# Reading a Mixed Interface: A Nanobody on a Bacillales Acetyltransferase

The target is a ribosomal-protein-serine acetyltransferase from Bacillales, possibly one domain of it. Enzymes of this family transfer an acetyl group from acetyl-CoA to a protein. The binder is a nanobody, a single antibody domain that contacts its target mainly through three loops, CDR1 to CDR3.

Target sequence: MSENAQGNGIITKCIQSLTRYLFDEMKLNRIEIQCAAGNTKSIKVPERLGFTAEGIKKDGQWLHDHYEDIVIYSLLEKDWRKMFGNL

Starting nanobody: QVQLQESGGGLVQAGGSLRLSCAASGSLFRLLDVGWYRQAPGKEREQVAGISSGGTPNYADSVKGRFTISRDNDTVYLQMNSLKPEDTAVYYCAARFYFGFLGHLQLIYWGQGTQVTVSS

Predicted starting complex, target first:
Amino acid sequence: MSENAQGNGIITKCIQSLTRYLFDEMKLNRIEIQCAAGNTKSIKVPERLGFTAEGIKKDGQWLHDHYEDIVIYSLLEKDWRKMFGNL
Amino acid sequence: QVQLQESGGGLVQAGGSLRLSCAASGSLFRLLDVGWYRQAPGKEREQVAGISSGGTPNYADSVKGRFTISRDNDTVYLQMNSLKPEDTAVYYCAARFYFGFLGHLQLIYWGQGTQVTVSS
Repeated sequence: MSENAQGNGIITKCIQSLTRYLFDEMKLNRIEIQCAAGNTKSIKVPERLGFTAEGIKKDGQWLHDHYEDIVIYSLLEKDWRKMFGNL
Repeated sequence: QVQLQESGGGLVQAGGSLRLSCAASGSLFRLLDVGWYRQAPGKEREQVAGISSGGTPNYADSVKGRFTISRDNDTVYLQMNSLKPEDTAVYYCAARFYFGFLGHLQLIYWGQGTQVTVSS
């Protein structure tokens, strides 16, 4: 199994568990995920988990030798609960 | 039930000092990178300082030498010295989880903010 495929599956599961903890135990209302815009594998994680893209922070992160645009995703507790309340 | 709880804001004269605190319950907080951000009216929110889970600080150029960020297990502090009217803003704490190689995917949650007002 490739490192990228294994890593993305593990990351998705970690974020799923963390999101439940943040909404159920810490009682947060809203969380964000931020990803480099050019990283197509990373942006699939918030998309698979029901996050909504809210905008782009231009040149939002320095990455070794250049700036990267950052996509900002958000998830509200009530929308997360609606999506998983039938499962 | 506790998001990040900022405290320590207020009114202070130019040249004065304030100490902000960002607290959260739970053992996960010590594992997170935490940043202080500020937003003045009509301006975009900007990071002024951050501290890694291992305790390594970083600062925006505008506050270097005047602000010091530090942490213990449950709390991150921002000591603000030599305050100027331009430091007036709502200050926010944010905690970050990093995922993926080089941290190119981050999960973030924010506190509600504390007002800092520096009078001349």

Numbering runs sequentially along each chain as shown, not by an antibody scheme. Every structure described here, and every gain, loss or lack of change in binding, was computed; none was measured.

The site combines two surfaces of the target. One is helical and largely greasy, with I11, I15, L18, Y21, L22 and M26. The other is a strand running from R30 to A36, flanked by loop residue N39 and helix residues S42 and V45.

In the starting design, the nanobody's CDR3 lay along that strand. H104, Q106 and I108 formed backbone-to-backbone hydrogen bonds with the target's A36, Q34 and E32. Between them, L105 packed on I15, I33, C35, S42 and V45, and L107 on L18, L22, I31 and I33. F97, F99 and Y109 covered the helical side, L28 of CDR1 touched Y21, and the framework residues Q3 and W110 reached L28 and E32 of the target.

## 1. L28F, F97M and Y109D

This design combined three mutations, one in CDR1 and two in CDR3, and its predicted affinity fell sharply. The starting design remained the best design so far. L28 had packed on the target's Y21, F97 on L18, and Y109 on L22, M26 and L28. The model of the mutant was too uncertain to show replacement contacts. The acid at 109 probably suited its greasy surroundings poorly, but the three effects cannot be separated.

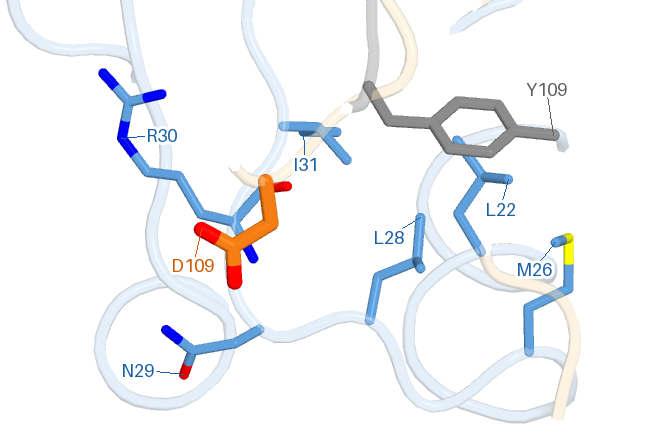
Y109D, with the old side chain gray, the new one orange and target residues including L22, M26 and L28 blue; the variant is laid onto the earlier design's pose. The close-ups each come from a single predicted structure, whose polar contacts are dashed; the text goes by what most predictions agree on, which may be fewer bonds.

## 2. S52T and I108R

Computed binding went down by a large margin with this pair, so neither mutation was carried forward. S52, in CDR2, had no lasting contact with the target, and neither did T52. In CDR3, R108 kept the backbone pairing with E32 but lost I108's packing on Q34. Nearby, H104 lost its bonds to A36 and N39, while F101 and L102 gained packing on I11 and the backbone of L102 bonded to S42. The positive charge sat near acidic E32, yet no side-chain contact between them appeared; lost packing and pairing may have outweighed the gains.

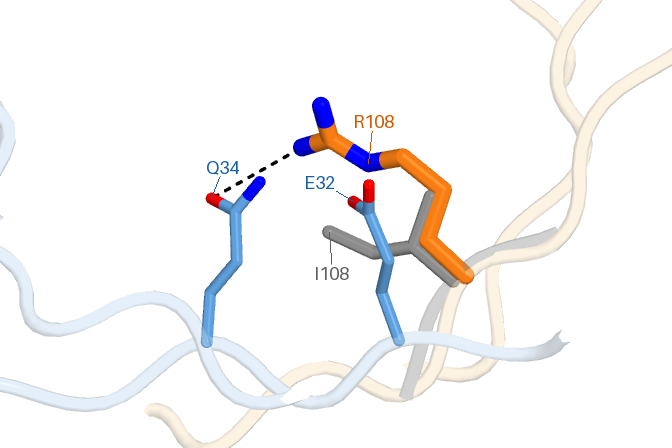
I108R beside the target's E32 and Q34.

## 3. G100L, L102E and L107H

Three CDR3 mutations made this design rank far worse than the starting design, which stayed in place. G100 had only grazed I11, and L102 only grazed Q61 and L63. L107 was far more engaged, packing on L18, L22, I31 and I33. No reliable pose emerged for the mutant, so its new contacts are unknown. Polar histidine was plausibly a poor match for the greasy pocket around 107, though the other two mutations may have contributed.

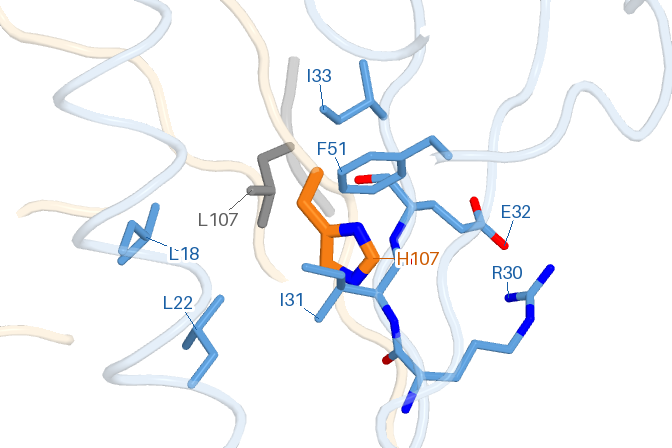
L107H near the target's L18, L22, I31 and I33, with the variant laid onto the earlier design's pose.

## 4. G100A, H104R and L105G

The predicted affinity of this design was much lower, and the starting design was kept. H104 had paired with A36 through its backbone and also bonded to N39 and S42, while L105 had packed across I15, I33, C35, S42 and V45. The mutant's placement could not be trusted. Glycine has no side chain to fill the space L105 had occupied, a likely cost, but the shares of R104 and of A100 remain unknown.

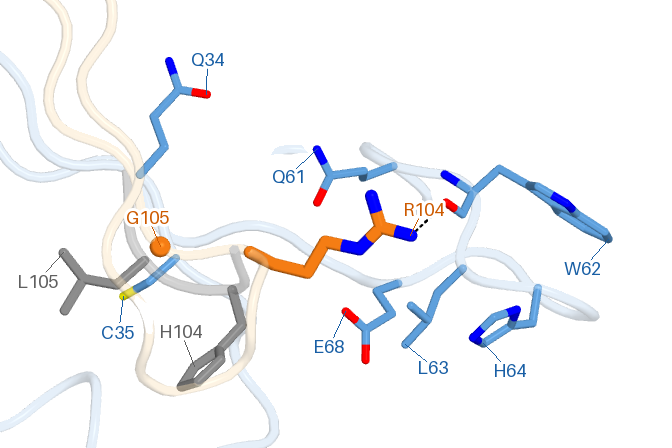
H104R and L105G near the target's Q34, C35, Q61 and L63.

## 5. H104L and L107Q

This design scored far below the best design so far, and both mutations were dropped. The first replaced a residue bonded to A36, N39 and S42; the second replaced the leucine packed among L18, L22, I31 and I33. The prediction gave no dependable arrangement for either new side chain. Glutamine's polar end would be expected to fit poorly among those greasy residues, but L104 could equally have hurt.

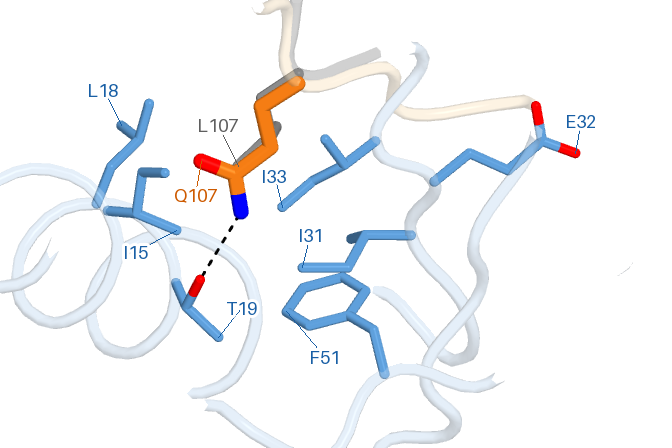
L107Q near the target's L18, I31 and I33.

## 6. F99W and Q106L

Predicted affinity dropped steeply here, leaving the starting design ahead. F99 had packed on the helix residues I15 and L18, and Q106 had paired with Q34 backbone to backbone. Neither replacement could be placed with confidence. Tryptophan is aromatic like phenylalanine but larger, so crowding is one possible explanation; the pair does not reveal whether position 99 or 106 mattered more.

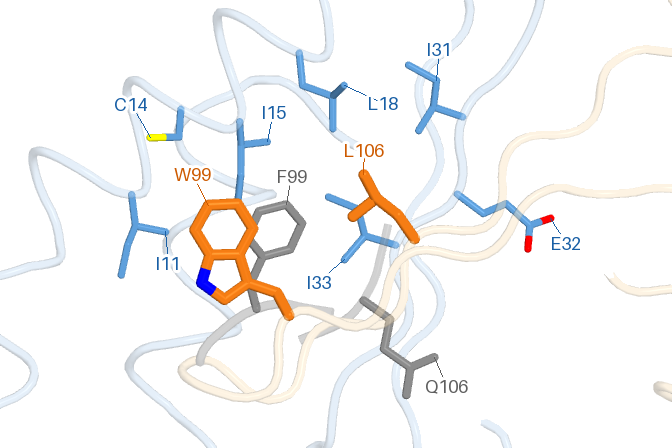
F99W and Q106L near the target's I15, L18 and I33.

## 7. L28V and F99V

With two side chains trimmed to valine, the design ranked far worse and was set aside. V28 lost the contact with Y21. V99 still packed on I15 but no longer on L18, and neighbouring L107 let go of I31. The smaller side chains probably covered less of the target's greasy surface, although the two trims were not tested separately.

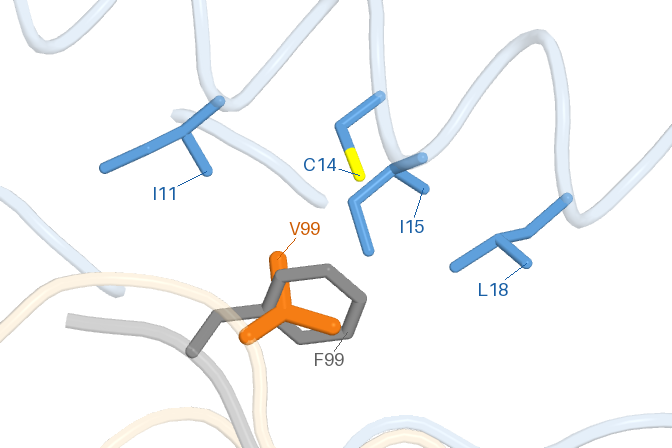
F99V beside the target's I15 and L18.

## 8. G103R and L105R

Computed binding fell heavily when two arginines entered CDR3, so the starting design stood. G103 had merely brushed Q61, whereas L105 had been buried against I15, I33, C35, S42 and V45. The mutant had no dependable pose. A charged side chain at 105 would be expected to pay a penalty for entering that largely greasy pocket, but R103 was changed at the same time.

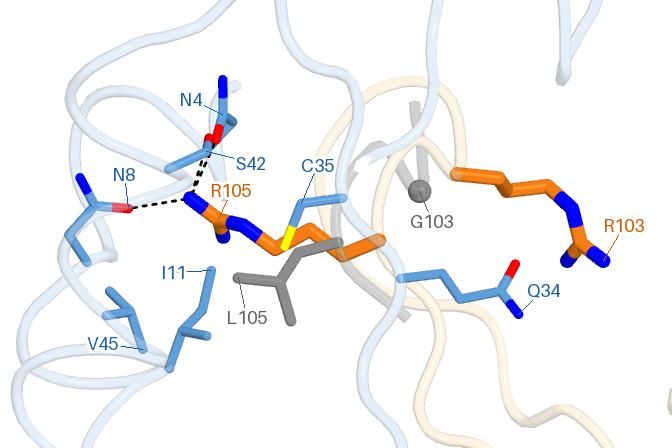
L105R and G103R near the target's I11, C35, S42 and V45.

## 9. F97H and Y109K

This design's predicted affinity was far lower than that of the starting design, which was retained. F97 had packed on L18, and Y109 on L22, M26 and L28. No trustworthy contacts could be read for H97 or K109. Both replacements were more polar than the aromatic residues they displaced, which plausibly weakened the greasy contact, with no way to divide the loss.

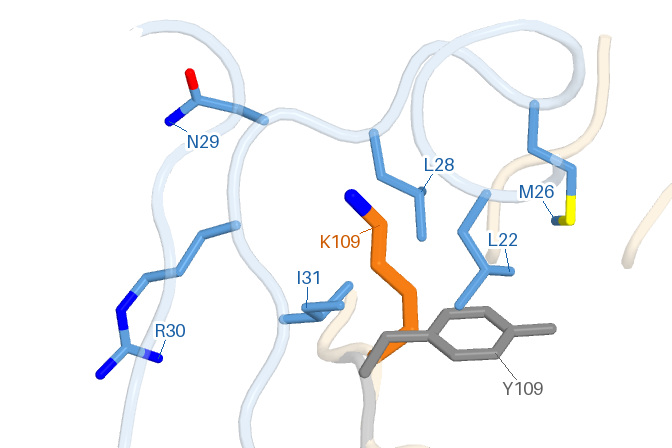
Y109K near the target's L22, M26 and L28, with the variant laid onto the earlier design's pose.

## 10. L28W and F97W

Two tryptophans sent the design far down the predicted ranking, and neither was kept. W97 held on to L18, but W28 had no lasting contact where L28 had touched Y21. Y109 lost M26, while V2 picked it up and Q106 gained a hydrogen bond to Q61. The contacts changed only modestly and do not explain so large a fall.

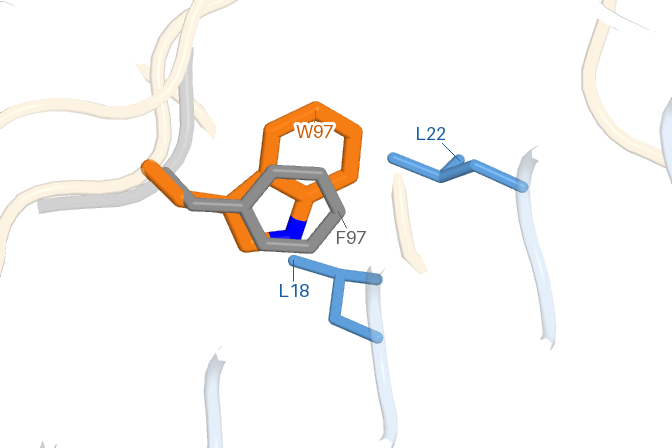
F97W beside the target's L18 and L22.

## 11. L105Y and L107Y

Computed binding was again much weaker, and the starting design held its place. Both leucines had been central, L105 facing I15, I33, C35, S42 and V45, and L107 facing L18, L22, I31 and I33. The double mutant did not yield a reliable pose. Tyrosine adds both bulk and a polar hydroxyl, either of which may have been unwelcome in one pocket or both.

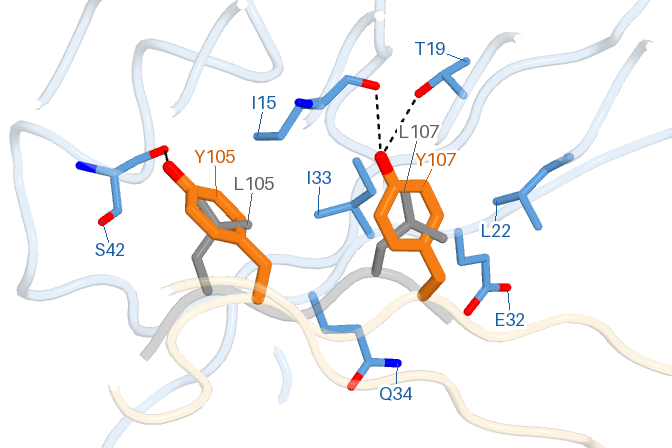
L105Y and L107Y near the target's I15, L22, I33 and S42.

## 12. F99H and L105I

This pair, too, scored far below the starting design and was not carried forward. H99 lost the contacts with I15 and L18. I105 kept I33, S42 and V45 but lost I15 and C35. Elsewhere, H104 lost its pairing with A36 and L107 its contact with I31, while F101 gained I10 and C14. The net loss of packing around the strand and helix may account for the result, but not for which mutation caused it.

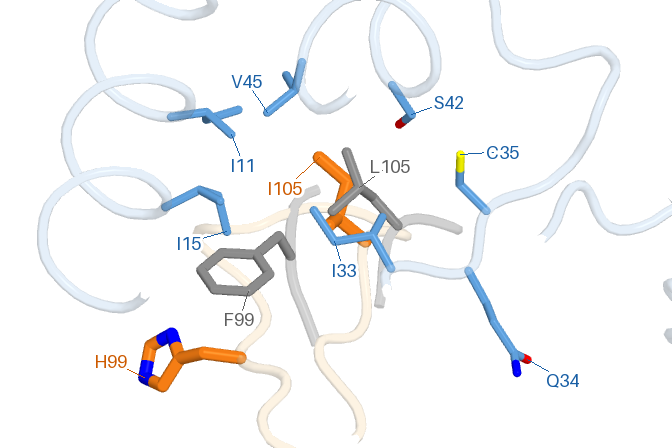
L105I and F99H near the target's I15, I33, C35 and V45.

## 13. L28I, H104Y and L105F

Predicted affinity rose, and this design became the best design so far, with all three mutations carried forward. I28 kept Y21 and added M26. Y104 gave up the bonds to N39 and S42 but kept the backbone pairing with A36 and packed on Q34, C35 and I70. F105 kept every contact of L105 and added P46. F101 and L102 also gained I11, and the backbone of L102 bonded to N39. Broader packing is a reasonable explanation, though the credit belongs to the group.

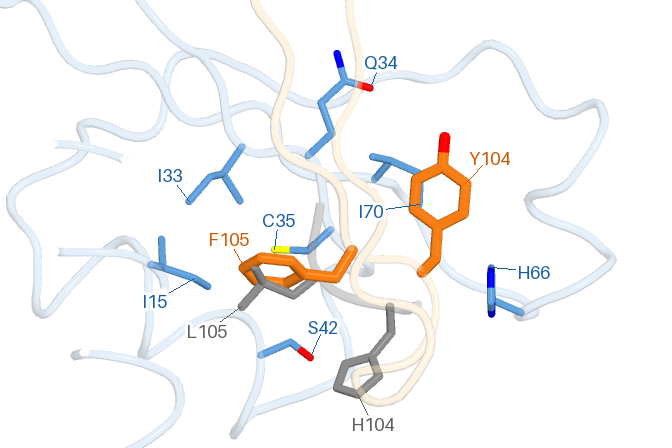
L105F and H104Y near the target's I15, I33, C35 and I70.

## 14. Y104V and L107R

Built on the new best, this design fell far below it in computed binding, so Y104 and L107 were retained. Y104 had packed on Q34, C35 and I70 while pairing with A36, and L107 had packed on L22, I31 and I33. The mutant's pose was unreliable. Arginine's charge was probably ill suited to the greasy surroundings of 107, but the loss of tyrosine's larger surface may also have counted.

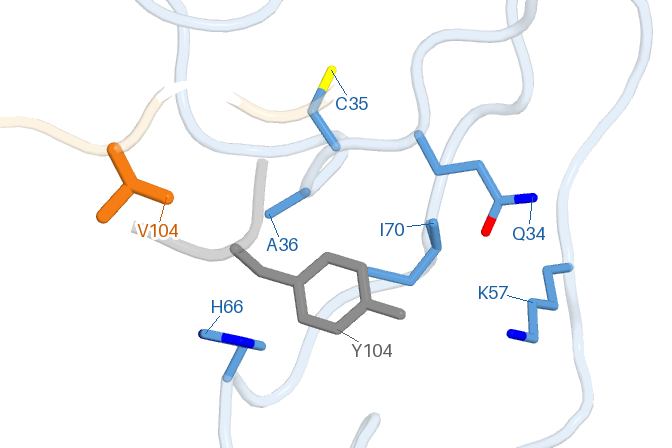
Y104V near the target's Q34, C35, A36 and I70, with the variant laid onto the earlier design's pose.

## 15. G100E and F101E

This design ranked better, and both glutamates were carried into the best design so far. Position 100 had no lasting target contact before or after the change. At 101, glutamate still packed on I11, as phenylalanine had. The listed contacts were therefore unchanged and do not explain the gain, nor do they show which glutamate was responsible.

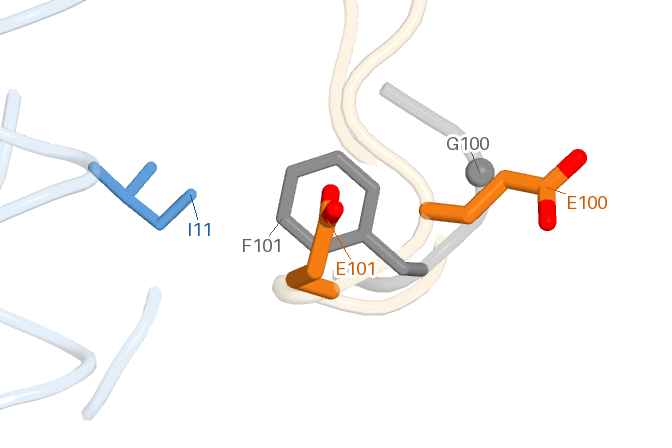
F101E and G100E near the target's I11.

## 16. I28F, F105I and Y109Q

Predicted affinity fell far below that of the best design so far, which kept I28, F105 and Y109. These residues had packed on Y21, on the pocket of I15, I33, C35, S42, V45 and P46, and on L22, M26 and L28, respectively. No dependable contacts could be read for the replacements. Isoleucine's smaller surface at 105 and glutamine's polarity at 109 may both have cost binding, but the trio cannot be untangled.

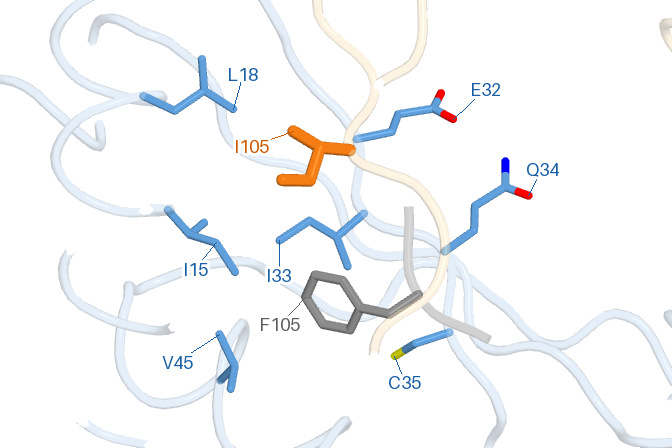
F105I near the target's I15, I33, C35 and V45, with the variant laid onto the earlier design's pose.

## 17. L32A and R96A

Computed binding went up, and both alanines were adopted. Neither L32 in CDR1 nor R96 in CDR3 had a lasting contact with the target, and neither alanine made one. Elsewhere, Q106 added a hydrogen bond to Q34 and I108 added packing on E32, while F97 lost L22. Any benefit was probably indirect, and the contacts do not establish its cause.

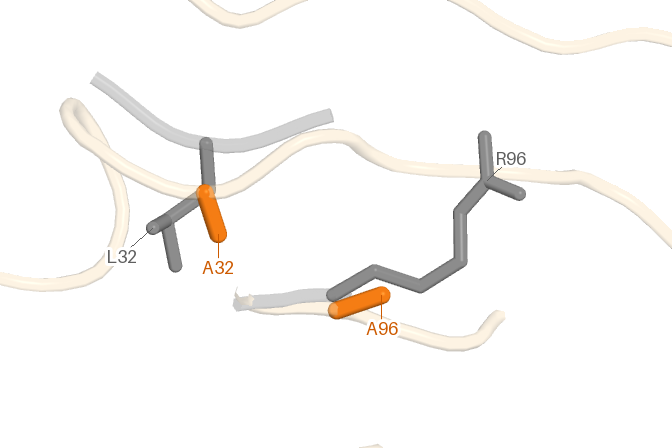
L32A and R96A, with no target residue close enough to be drawn.

## The final design

The last design was the best overall, with predicted affinity far higher than that of the starting design. It carried L28I, L32A, R96A, G100E, F101E, H104Y and L105F, and its modelled interface was confident.

Final nanobody: QVQLQESGGGLVQAGGSLRLSCAASGSIFRLADVGWYRQAPGKEREQVAGISSGGTPNYADSVKGRFTISRDNDTVYLQMNSLKPEDTAVYYCAAAFYFEELGYFQLIYWGQGTQVTVSS

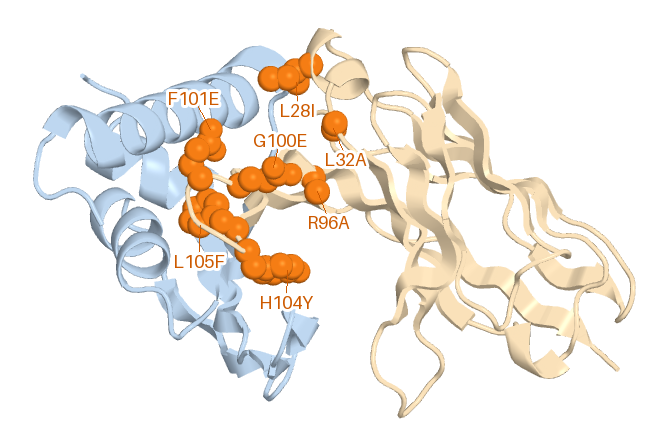
The whole final complex, with the target pale blue, the binder pale orange and the side chains that differ from the start shown as orange spheres.

## What this target wants from a binder

The predictions favor a CDR3 that lies along the target's strand, with 104, 106 and 108 pairing backbone to backbone with A36, Q34 and E32. Between those pairs, position 105 wants a large, greasy side chain: phenylalanine was part of a gain, while glycine, arginine, tyrosine and isoleucine all appeared in losing groups. Position 107 is best left as leucine; histidine, glutamine, tyrosine and arginine each accompanied a large loss, though never alone.

At 104, tyrosine is favored for joining backbone pairing to side-chain packing. Over the helical side, the predictions favor keeping F97, F99 and Y109, since every design that replaced one of them ranked far worse. Isoleucine is the best-supported choice at 28, where it reaches Y21 and M26. I108 also merits keeping, because arginine there came with lost packing.

Away from this core there is more freedom. Glutamates at 100 and 101 and alanines at 32 and 96 came with predicted gains, although the contacts do not say why. The main things to avoid are charged or polar side chains in the greasy pockets around 105, 107 and 109, and the assumption that extra bulk always helps: the tryptophans at 28, 97 and 99 all came in designs that fell. Because every design changed at least two residues, these remain preferences for positions and side chains, not proven effects of single mutations.